# Edits to a minibinder against a peptidase inhibitor family I36 protein

The target, a peptidase inhibitor family I36 protein from Streptosporangiales: MSRIRTWLLAGAVAAGAVAAAPSAAAAAATTATAGTCPKGDVCVWSGPNATGTRCNWDGDDPDWQGGAVQCRPHGFRVNSVWNNGYAGDPYNKVRFYRYANYSGQISDPLPVTPQPVNAANLSIRSHKWSG

The starting design, a 94-residue minibinder: MSKAFEKLLAKLKADIAKITDDEAIAEVFESSKSPQYRRLGNIILEDLDENDTSPILVGPDPDDEDADEAPGGVVTLTLERDGDELTATLTVFQ

Predicted starting complex, target first:
């Protein structure tokens, strides 16, 4: 199970598009980081079905355009979301906001889901976990 | 309820009433000048092709002049095909 054999053959064939992928699963993981969400996180994507650029958090973010997590909504719209939180956590829902600092709540809190939920070009700038 | 959300809901209800088959979906959504509507049309057609009834979150068009009004809202759109019949359901998330 050589990393070289698997990575070189699969990476070159599939998309050819994934440059500098760290492994065959992680090469697909630039694409499959699209499609994955760490347990306990909320993830959002620029494309539907967990495709495209992913942003993810295990906590709140008062401004997606600032801080440590780089999520850039200008020209980037949310087209899928996955709340992969823990089912037993009483604060496991996510509130999304149109503006920074938890202003302009867009919807009721999004519950934990077993898979991504698609959206049509939502504009979001902050989010907060809630009950 | 914001004006942008009321506009979204009214427009979406009217446009959904027009869709009876895949060609109508393409004409209303995929051919739209709205990037939001084109994205929505692609998701709808893929979901129908896979018989996926998962909800789709639709919020106010971010390019609409009213989109900066707060707070906004979203609706859930679900489509289901049964033979020749296409059923669309809109649900307001509160």
């Amino acid at each position: 199970m050589s990393r070289i054999r698997t990575w070189l053959l699969a990476g070159a064939v599939a998309a050819g598009a994934v440059a500098a992928a760290p492994s065959a699963a992680a090469a697909a993981a630039t694409t499959a980081t699209a499609g994955t969400c760490p347990k306990g996180d909320v993830c959002v994507w620029s494309g539907p079905n967990a495709t495209g650029t992913r942003c993810n958090w295990d906590g709140d973010d008062p401004d997606w355009q600032g801080g440590a997590v780089q999520c850039r909504p200008h020209g980037f719209r949310v087209n899928s979301v996955w709340n992969n939180g823990y089912a037993g956590d009483p604060y496991n829902k996510v509130r999304f906001y149109r503006y920074a600092n938890y202003s302009g709540q867009i919807s009721d809190p999004l519950p934990v889901t077993p898979q991504p939920v698609n959206a049509a070009n939502l504009s979001i700038r902050s989010h907060k976990w809630s009950g | 309820m914001s004006k942008a959300f009321e506009k979204l809901l009214a427009k979406l209800k009217a446009d959904i009433a027009k869709i009876t088959d895949d060609e109508a979906i393409a004409e209303v959504f995929e051919s739209s000048k709205s990037p939001q509507y084109r994205r929505l049309g692609n998701i709808i057609l893929e979901d129908l092709d896979e018989n996926d009834t998962s909800p789709i979150l639709v919020g106010p068009d971010p390019d609409d002049e009213d989109a900066d009004e707060a707070p906004g809202g979203v609706v859930t759109l679900t489509l289901e095909r049964d033979g020749d019949e296409l059923t669309a359901t809109l649900t307001v998330f509160q």

The site combines target strand residues (Asn79, Val81 and Val117 to Ala119) with loops that include Pro48, Asn49, Arg77, Arg98, Tyr99, Gly104 to Pro111 and Ala120 to Ser123. The starting binder meets it with helix 3, strands 1 and 2, the loop between those strands and its C-terminal residue. None of these designs has been made or assayed; all structures and binding effects are computed.

## 1. I43D

Taken on its own, I43D appears to strongly disfavor predicted binding. Ile43, in binder helix 3, rests against target Pro48 and Asn118, whereas the aspartate mutant has no reliable pose. A short, charged side chain is probably a poor partner for the nonpolar proline ring. The starting design remains the running best.

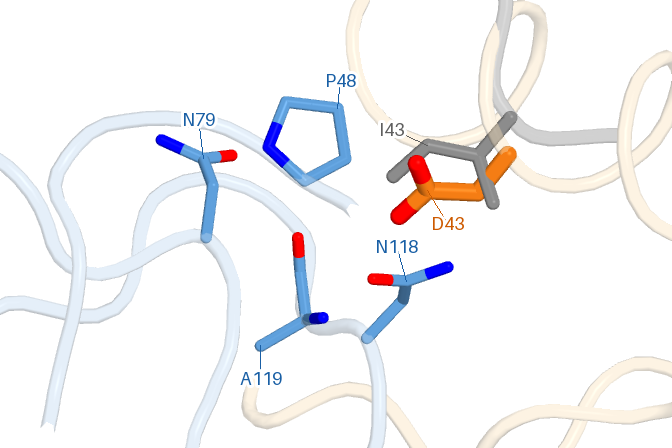
I43D overlaid on the earlier pose near target Pro48 and Asn118, with the old side chain gray, the new one orange and target residues blue. In every panel, a dashed line is a polar contact in that particular model; the description keeps to bonds found in a majority of the models.

## 2. Q36M + S54N + A67G

According to the prediction, Q36M + S54N + A67G makes the binder worse at holding the target, and its placement becomes uncertain. Gln36 in helix 3 contacts target Ala120 and Asn121 and hydrogen-bonds to the Ala120 backbone, a bond methionine is unlikely to reproduce. Binder Ser54 and Ala67 only graze the target, but cannot be excluded as causes. The edits are dropped.

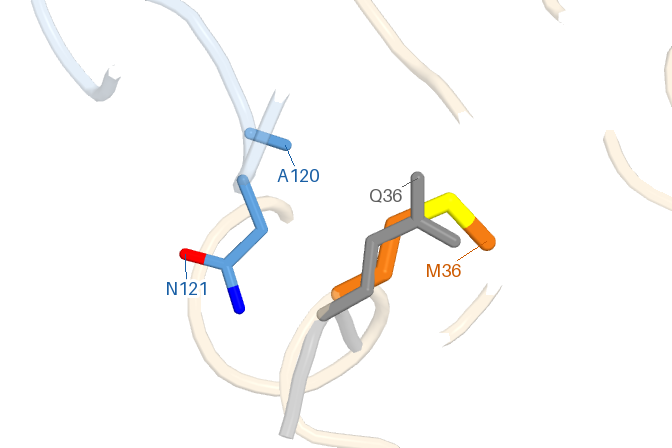
Q36M overlaid on the earlier pose beside target Ala120 and Asn121.

## 3. I43Y + D68G + F93L

Judged against the running best, I43Y + D68G + F93L confers diminished predicted binding. Binder Tyr43 keeps the isoleucine's partners and adds hydrogen bonds to the backbone of target Asn79 and Ala119. The backbone bond from binder loop position 68 moves from target Tyr99 to Arg98, and position 93 loses its faint contact with target Asp108. Elsewhere, some contacts form and others vanish, including the hydrogen bond from binder Gln36. The contacts give no clear cause for the decline, and the mutant is not kept.

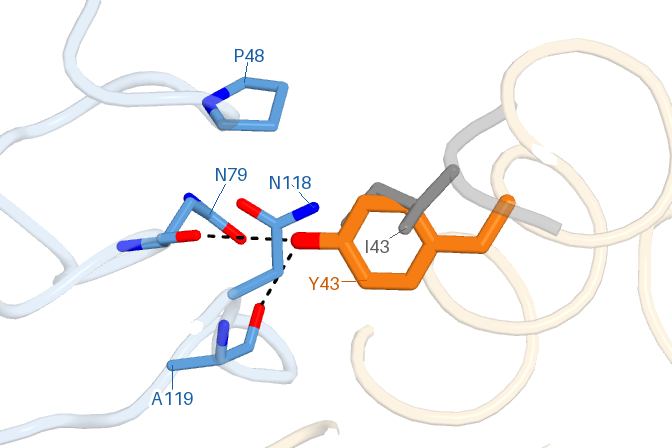
I43Y with target Pro48, Asn79, Asn118 and Ala119.

## 4. E80S

On its own, E80S appears to disfavor binding in the model and is discarded. Position 80, in binder strand 2, has no consistent target contact as either glutamate or serine, so the interface does not explain the result.

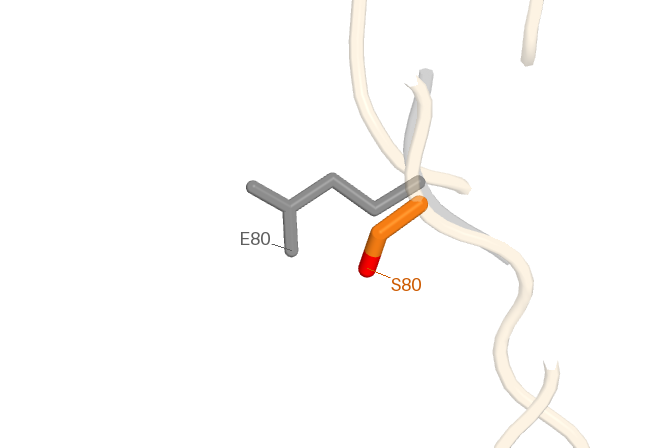
E80S, with no target residue close enough to be drawn.

## 5. D63Y

According to the prediction, D63Y makes the binder much worse at holding the target. Binder loop residue Asp63 forms a salt bridge with target Arg77. Tyrosine removes the negative charge and adds bulk, and no dependable pose remains. This suggests that the charge pair helps anchor the loop, and Asp63 stays.

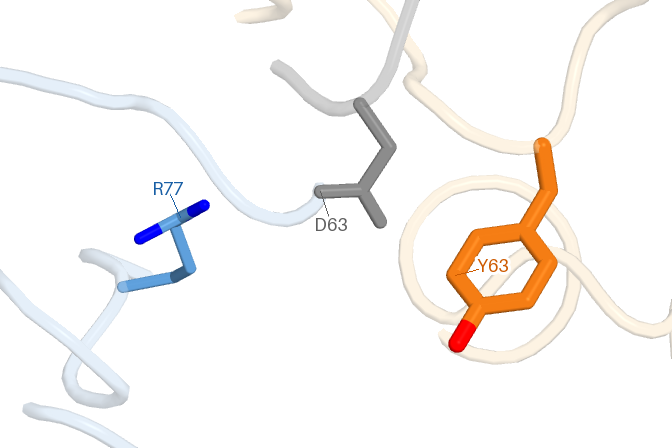
D63Y overlaid on the earlier pose beside target Arg77.

## 6. E46M + V58M + A70P

Against the running best, E46M + V58M + A70P confers greatly diminished predicted binding, with no well-defined complex. In the binder, Glu46 of helix 3 hydrogen-bonds to target Asn49, Val58 of strand 1 meets target Ala120, and loop residue Ala70 meets target Tyr99. Lost polarity, a longer strand side chain or a stiffer loop could each be responsible. None is retained.

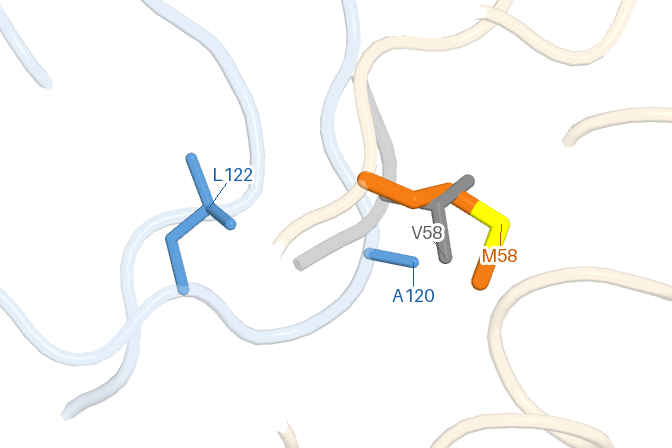
V58M overlaid on the earlier pose near target Ala120 and Leu122.

## 7. Q36N + I43D + G73R

Taken together, Q36N + I43D + G73R appears to strongly disfavor predicted binding. The mutant lacks a credible pose and is dropped. Asparagine shortens the binder's reach toward target Ala120, and arginine may crowd the backbone pairing of binder Gly73 with target Ile106. However, I43D alone already causes a large loss, so little can be inferred about its companions.

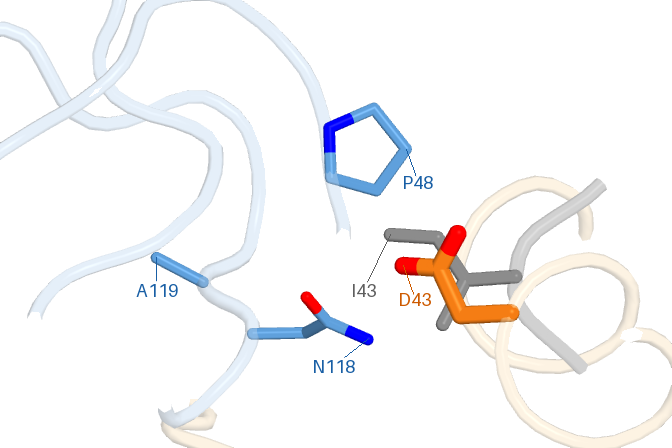
I43D with target Pro48, Asn118 and Ala119.

## 8. Q36K + L57A + Q94L

The prediction is that Q36K + L57A + Q94L makes the binder far worse at holding the target, leaving its position unresolved. Leu57 in binder strand 1 lies against target Val117 and Ala119 while its backbone pairs with Asn118 and Ala120. Alanine removes most of that nonpolar bulk, one plausible cause. The other edits alter the binder residues that hydrogen-bond to target Ala120 and Asp108. The running best is unchanged.

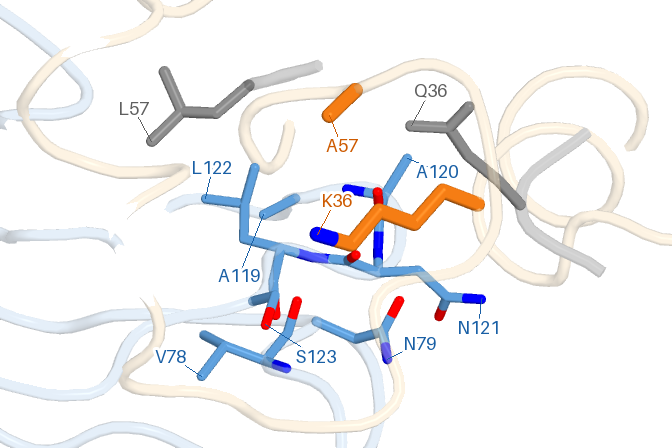
L57A and Q36K overlaid on the earlier pose near target Asn79 and Ala119 to Ser123.

## 9. R39Y + A70N + F93M

Compared with the running best, R39Y + A70N + F93M confers much weaker predicted binding and is set aside. Arg39 in binder helix 3 contacts target Pro48 and hydrogen-bonds to Asn79, and a rigid tyrosine may fit less readily. With no trustworthy pose, this cannot be separated from the binder changes beside target Tyr99 and Asp108.

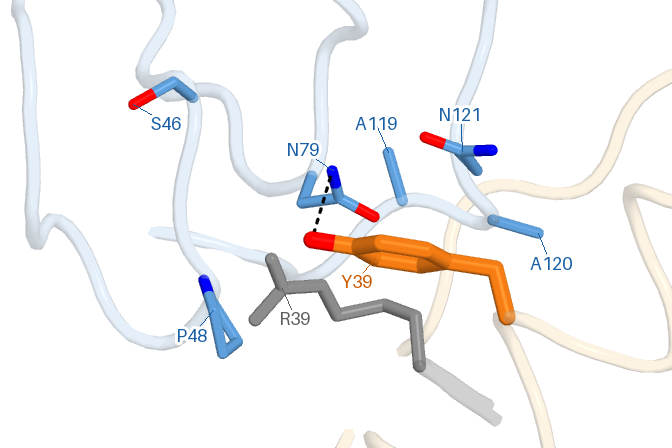
R39Y with target Pro48, Asn79, Ala120 and Asn121.

## 10. I56T + P62I + P71S

As a set, I56T + P62I + P71S appears to strongly disfavor computed binding. Binder Ile56 touches target Ala119, while binder Pro62 sits against target Arg77 and Ser123 and binder Pro71 against target Gly104. The mutant has no settled pose, perhaps because strand 1 becomes more polar or the loop loses two rigid residues. It is not pursued.

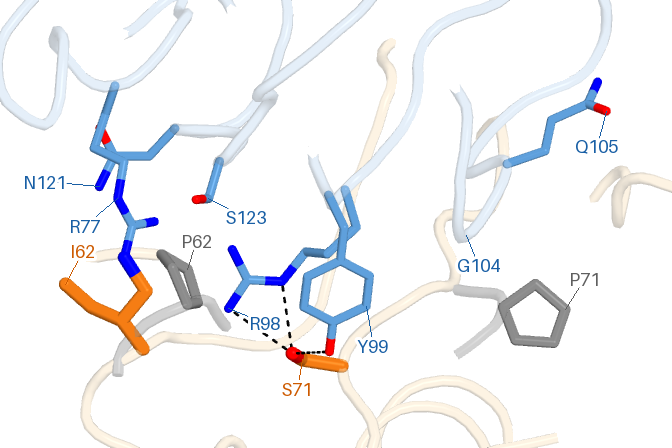
P62I and P71S with target Arg77, Tyr99, Gly104 and Ser123.

## 11. Q36E

According to the prediction, Q36E makes the binder much worse at holding the target, with no reliable placement. Glutamate is about the size of glutamine but is charged and cannot donate a side-chain hydrogen bond to the backbone of target Ala120. All four mutants altering binder position 36 fare worse, though only this one isolates it. Gln36 stays.

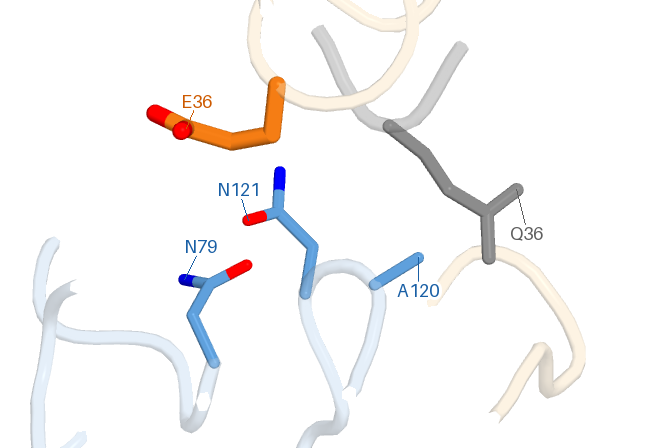
Q36E overlaid on the earlier pose near target Asn79, Ala120 and Asn121.

## 12. I56V + L57M + A70L

Judged against the running best, I56V + L57M + A70L confers sharply diminished predicted binding and is dropped. The binder side chains facing target Val117, Ala119 and Tyr99 all remain nonpolar, yet the pose becomes uncertain. Shape may therefore matter at one or more of these positions.

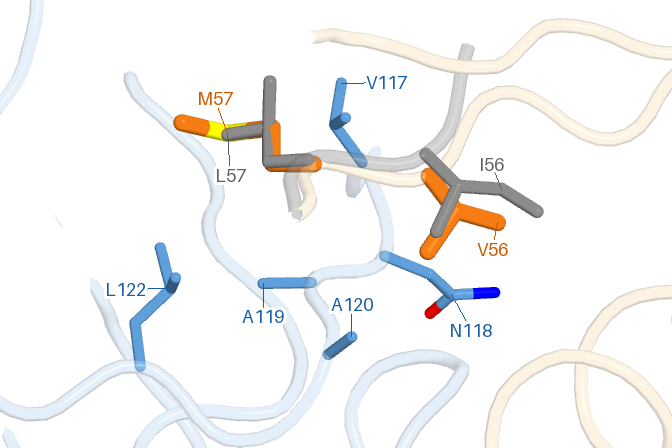
L57M and I56V with target Val117 to Ala120 and Leu122.

## 13. L40F + P55H + V74M

Taken together, L40F + P55H + V74M appears to strongly disfavor predicted binding. Binder Leu40 contacts target Ala120, binder Pro55 brushes target Val117 and Asn118, and binder Val74 pairs with the backbone of target Ile106 beside Ser107. All three replacements are larger, so crowding could explain why no convincing complex emerges. The edits are discarded.

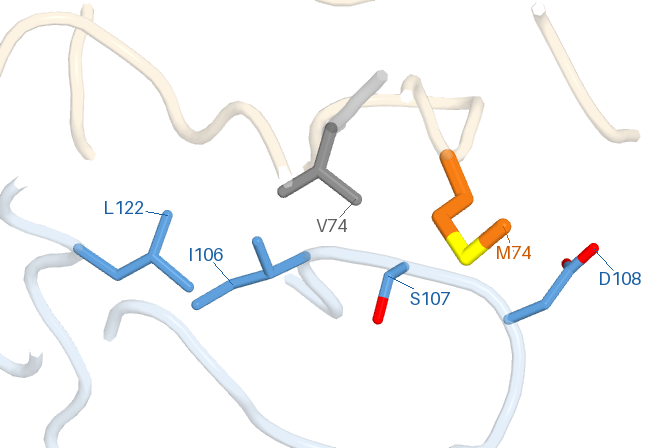
V74M overlaid on the earlier pose near target Ile106, Ser107 and Asp108.

## 14. P35V + L40D + I43L

In the prediction, P35V + L40D + I43L makes the binder far worse at holding the target and leaves it without a clear pose. All three edits lie in helix 3, where Pro35 only skims target Asn121. A charge at binder position 40, against target Ala120, is a plausible cause, although the reshaped side chain facing target Pro48 may contribute. None is kept.

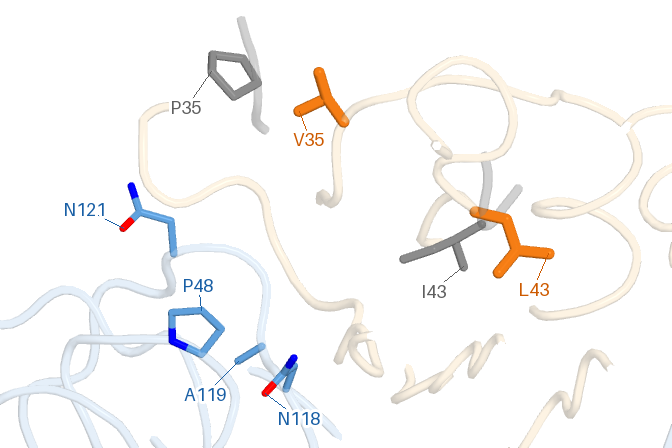
I43L and P35V with target Pro48, Asn118 and Asn121.

## 15. E46N + L57R + E69D

Relative to the running best, E46N + L57R + E69D confers greatly diminished predicted binding. Arginine brings a charge to the binder position facing nonpolar target Val117 and Ala119, which may explain the lack of a dependable pose. The other edits shorten binder side chains near target Asn49 and Tyr99, with unknown individual effects. The mutant is set aside.

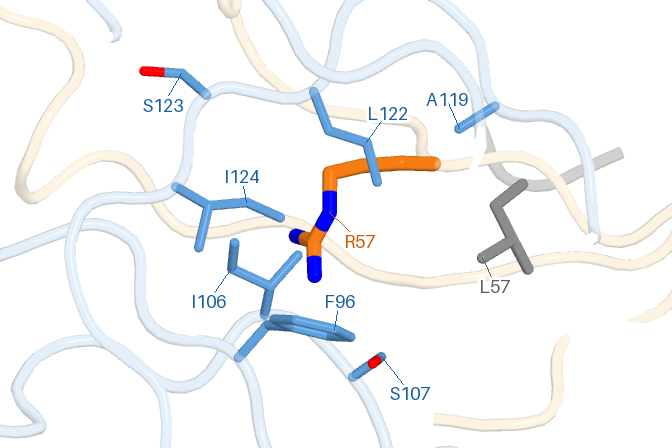
L57R overlaid on the earlier pose near target Phe96, Ile106, Ala119 and Leu122.

## 16. V74T

Taken on its own, V74T appears to disfavor predicted binding, and the pose becomes doubtful. Val74 in binder strand 2 lies against target Ser107 and pairs with the Ile106 backbone. Threonine keeps the shape but swaps a methyl for a hydroxyl, suggesting a preference for nonpolar character here. The starting design is still the running best.

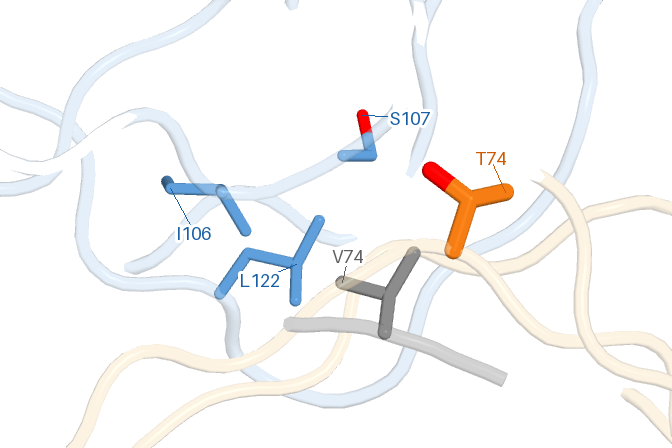
V74T overlaid on the earlier pose near target Ile106, Ser107 and Leu122.

## 17. T53V + P55M + T76M

According to the prediction, T53V + P55M + T76M makes the binder much better at holding the target. Met76 in binder strand 2 reaches target Val117, whereas threonine has no consistent contact. In strand 1, position 53 still has no regular target partner, and Met55, like proline, only brushes target Val117 and Asn118.

The pose shifts: binder Asp47 gains hydrogen bonds to target Asn49 and Asn118, binder Arg39 trades target Pro48 for Ala120, and binder Gln36 loses its hold on Ala120. Added nonpolar contact and a more regular strand without proline may both help, but no edit is isolated. This mutant becomes the running best.

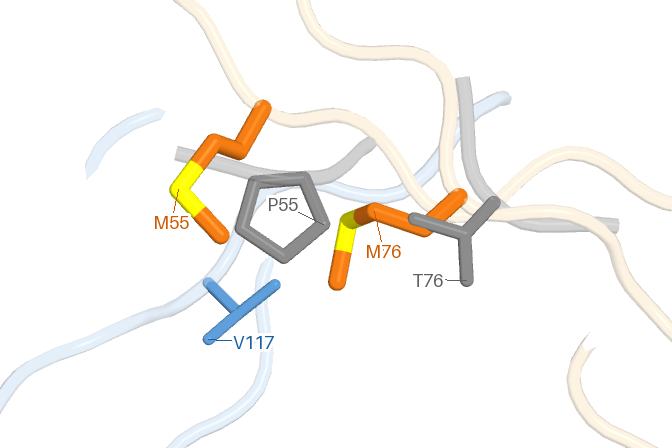
P55M and T76M with target Val117.

## 18. R39Y + P71E + G73V

Judged against the new running best, R39Y + P71E + G73V confers much poorer predicted binding, with no credible pose. Binder Arg39 now lies against target Ala120 and Asn121, while binder Pro71 and Gly73 both engage target Ile106. A charge beside that isoleucine, a branched side chain replacing glycine or the tyrosine could each interfere. The edits are dropped.

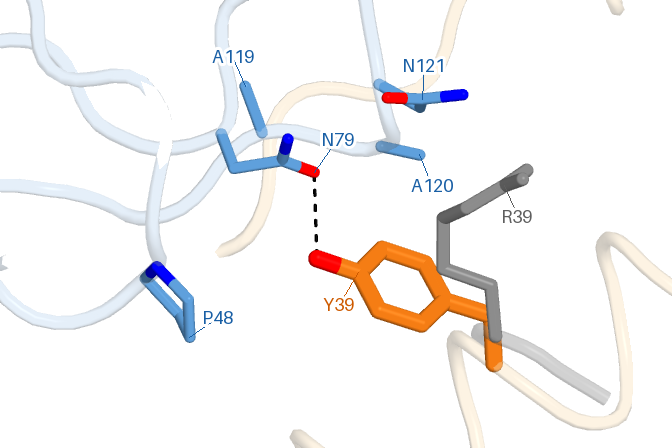
R39Y with target Pro48, Asn79, Ala120 and Asn121.

## 19. P71Y

Taken on its own, P71Y appears to favor predicted binding. In the binder loop, Pro71 contacts only target Ile106. Tyr71, in a shifted pose, contacts target Arg98, Ile106 and Leu122 and hydrogen-bonds to the Ser123 backbone. Its ring probably covers nonpolar surface that proline cannot reach, with the hydroxyl supplying a polar anchor. The edit is retained.

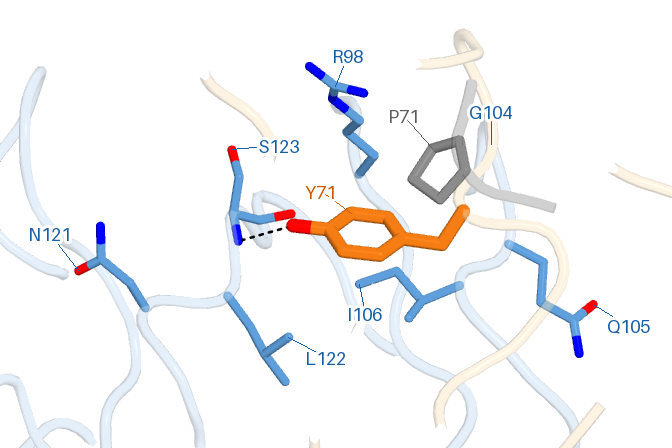
P71Y with target Arg98, Ile106, Leu122 and Ser123.

## What the target wants from a binder

The best design carries T53V + P55M + P71Y + T76M. It has a confidently modelled interface and is predicted to bind far better than the starting design.

Its sequence: MSKAFEKLLAKLKADIAKITDDEAIAEVFESSKSPQYRRLGNIILEDLDENDVSMILVGPDPDDEDADEAYGGVVMLTLERDGDELTATLTVFQ

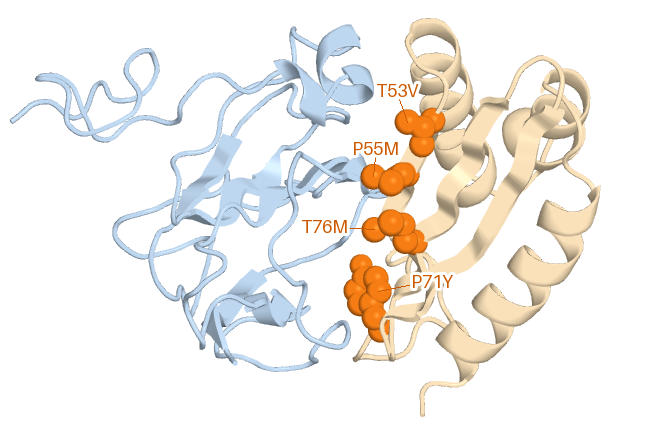
The final complex, with the target pale blue, the binder pale orange and side chains that differ from the start as orange spheres.

The predictions favor backbone pairing supported by nonpolar side chains. Binder Met55 and Leu57 pair with the target's Asn118 to Ala120 segment, while binder Ile56, Leu57, Val58 and Met76 cover target Val117 to Ala120. Binder Gly73 and Gln94 add backbone bonds to target Ile106 and Asp108.

Single edits give the clearest guidance on the binder's side chains. They favor nonpolar isoleucine at 43 against target Pro48, an acid at 63 opposite target Arg77, valine at 74 beside target Ser107, and tyrosine at 71, reaching target Ile106, Leu122 and Ser123. Hydrogen bonds from binder Asp47 to target Asn49 and Asn118 accompany the improved pose but are not tested separately.

The predictions disfavor aspartate at binder position 43, tyrosine at 63, threonine at 74 and, for unexplained reasons, serine at 80. Glutamate at 36 is also disfavored in the starting design, although the glutamine's hydrogen bond is absent from the final interface. Every mutant that replaces binder Arg39 or Leu57 fares much worse, but always with other edits, so keeping those two is a more tentative preference.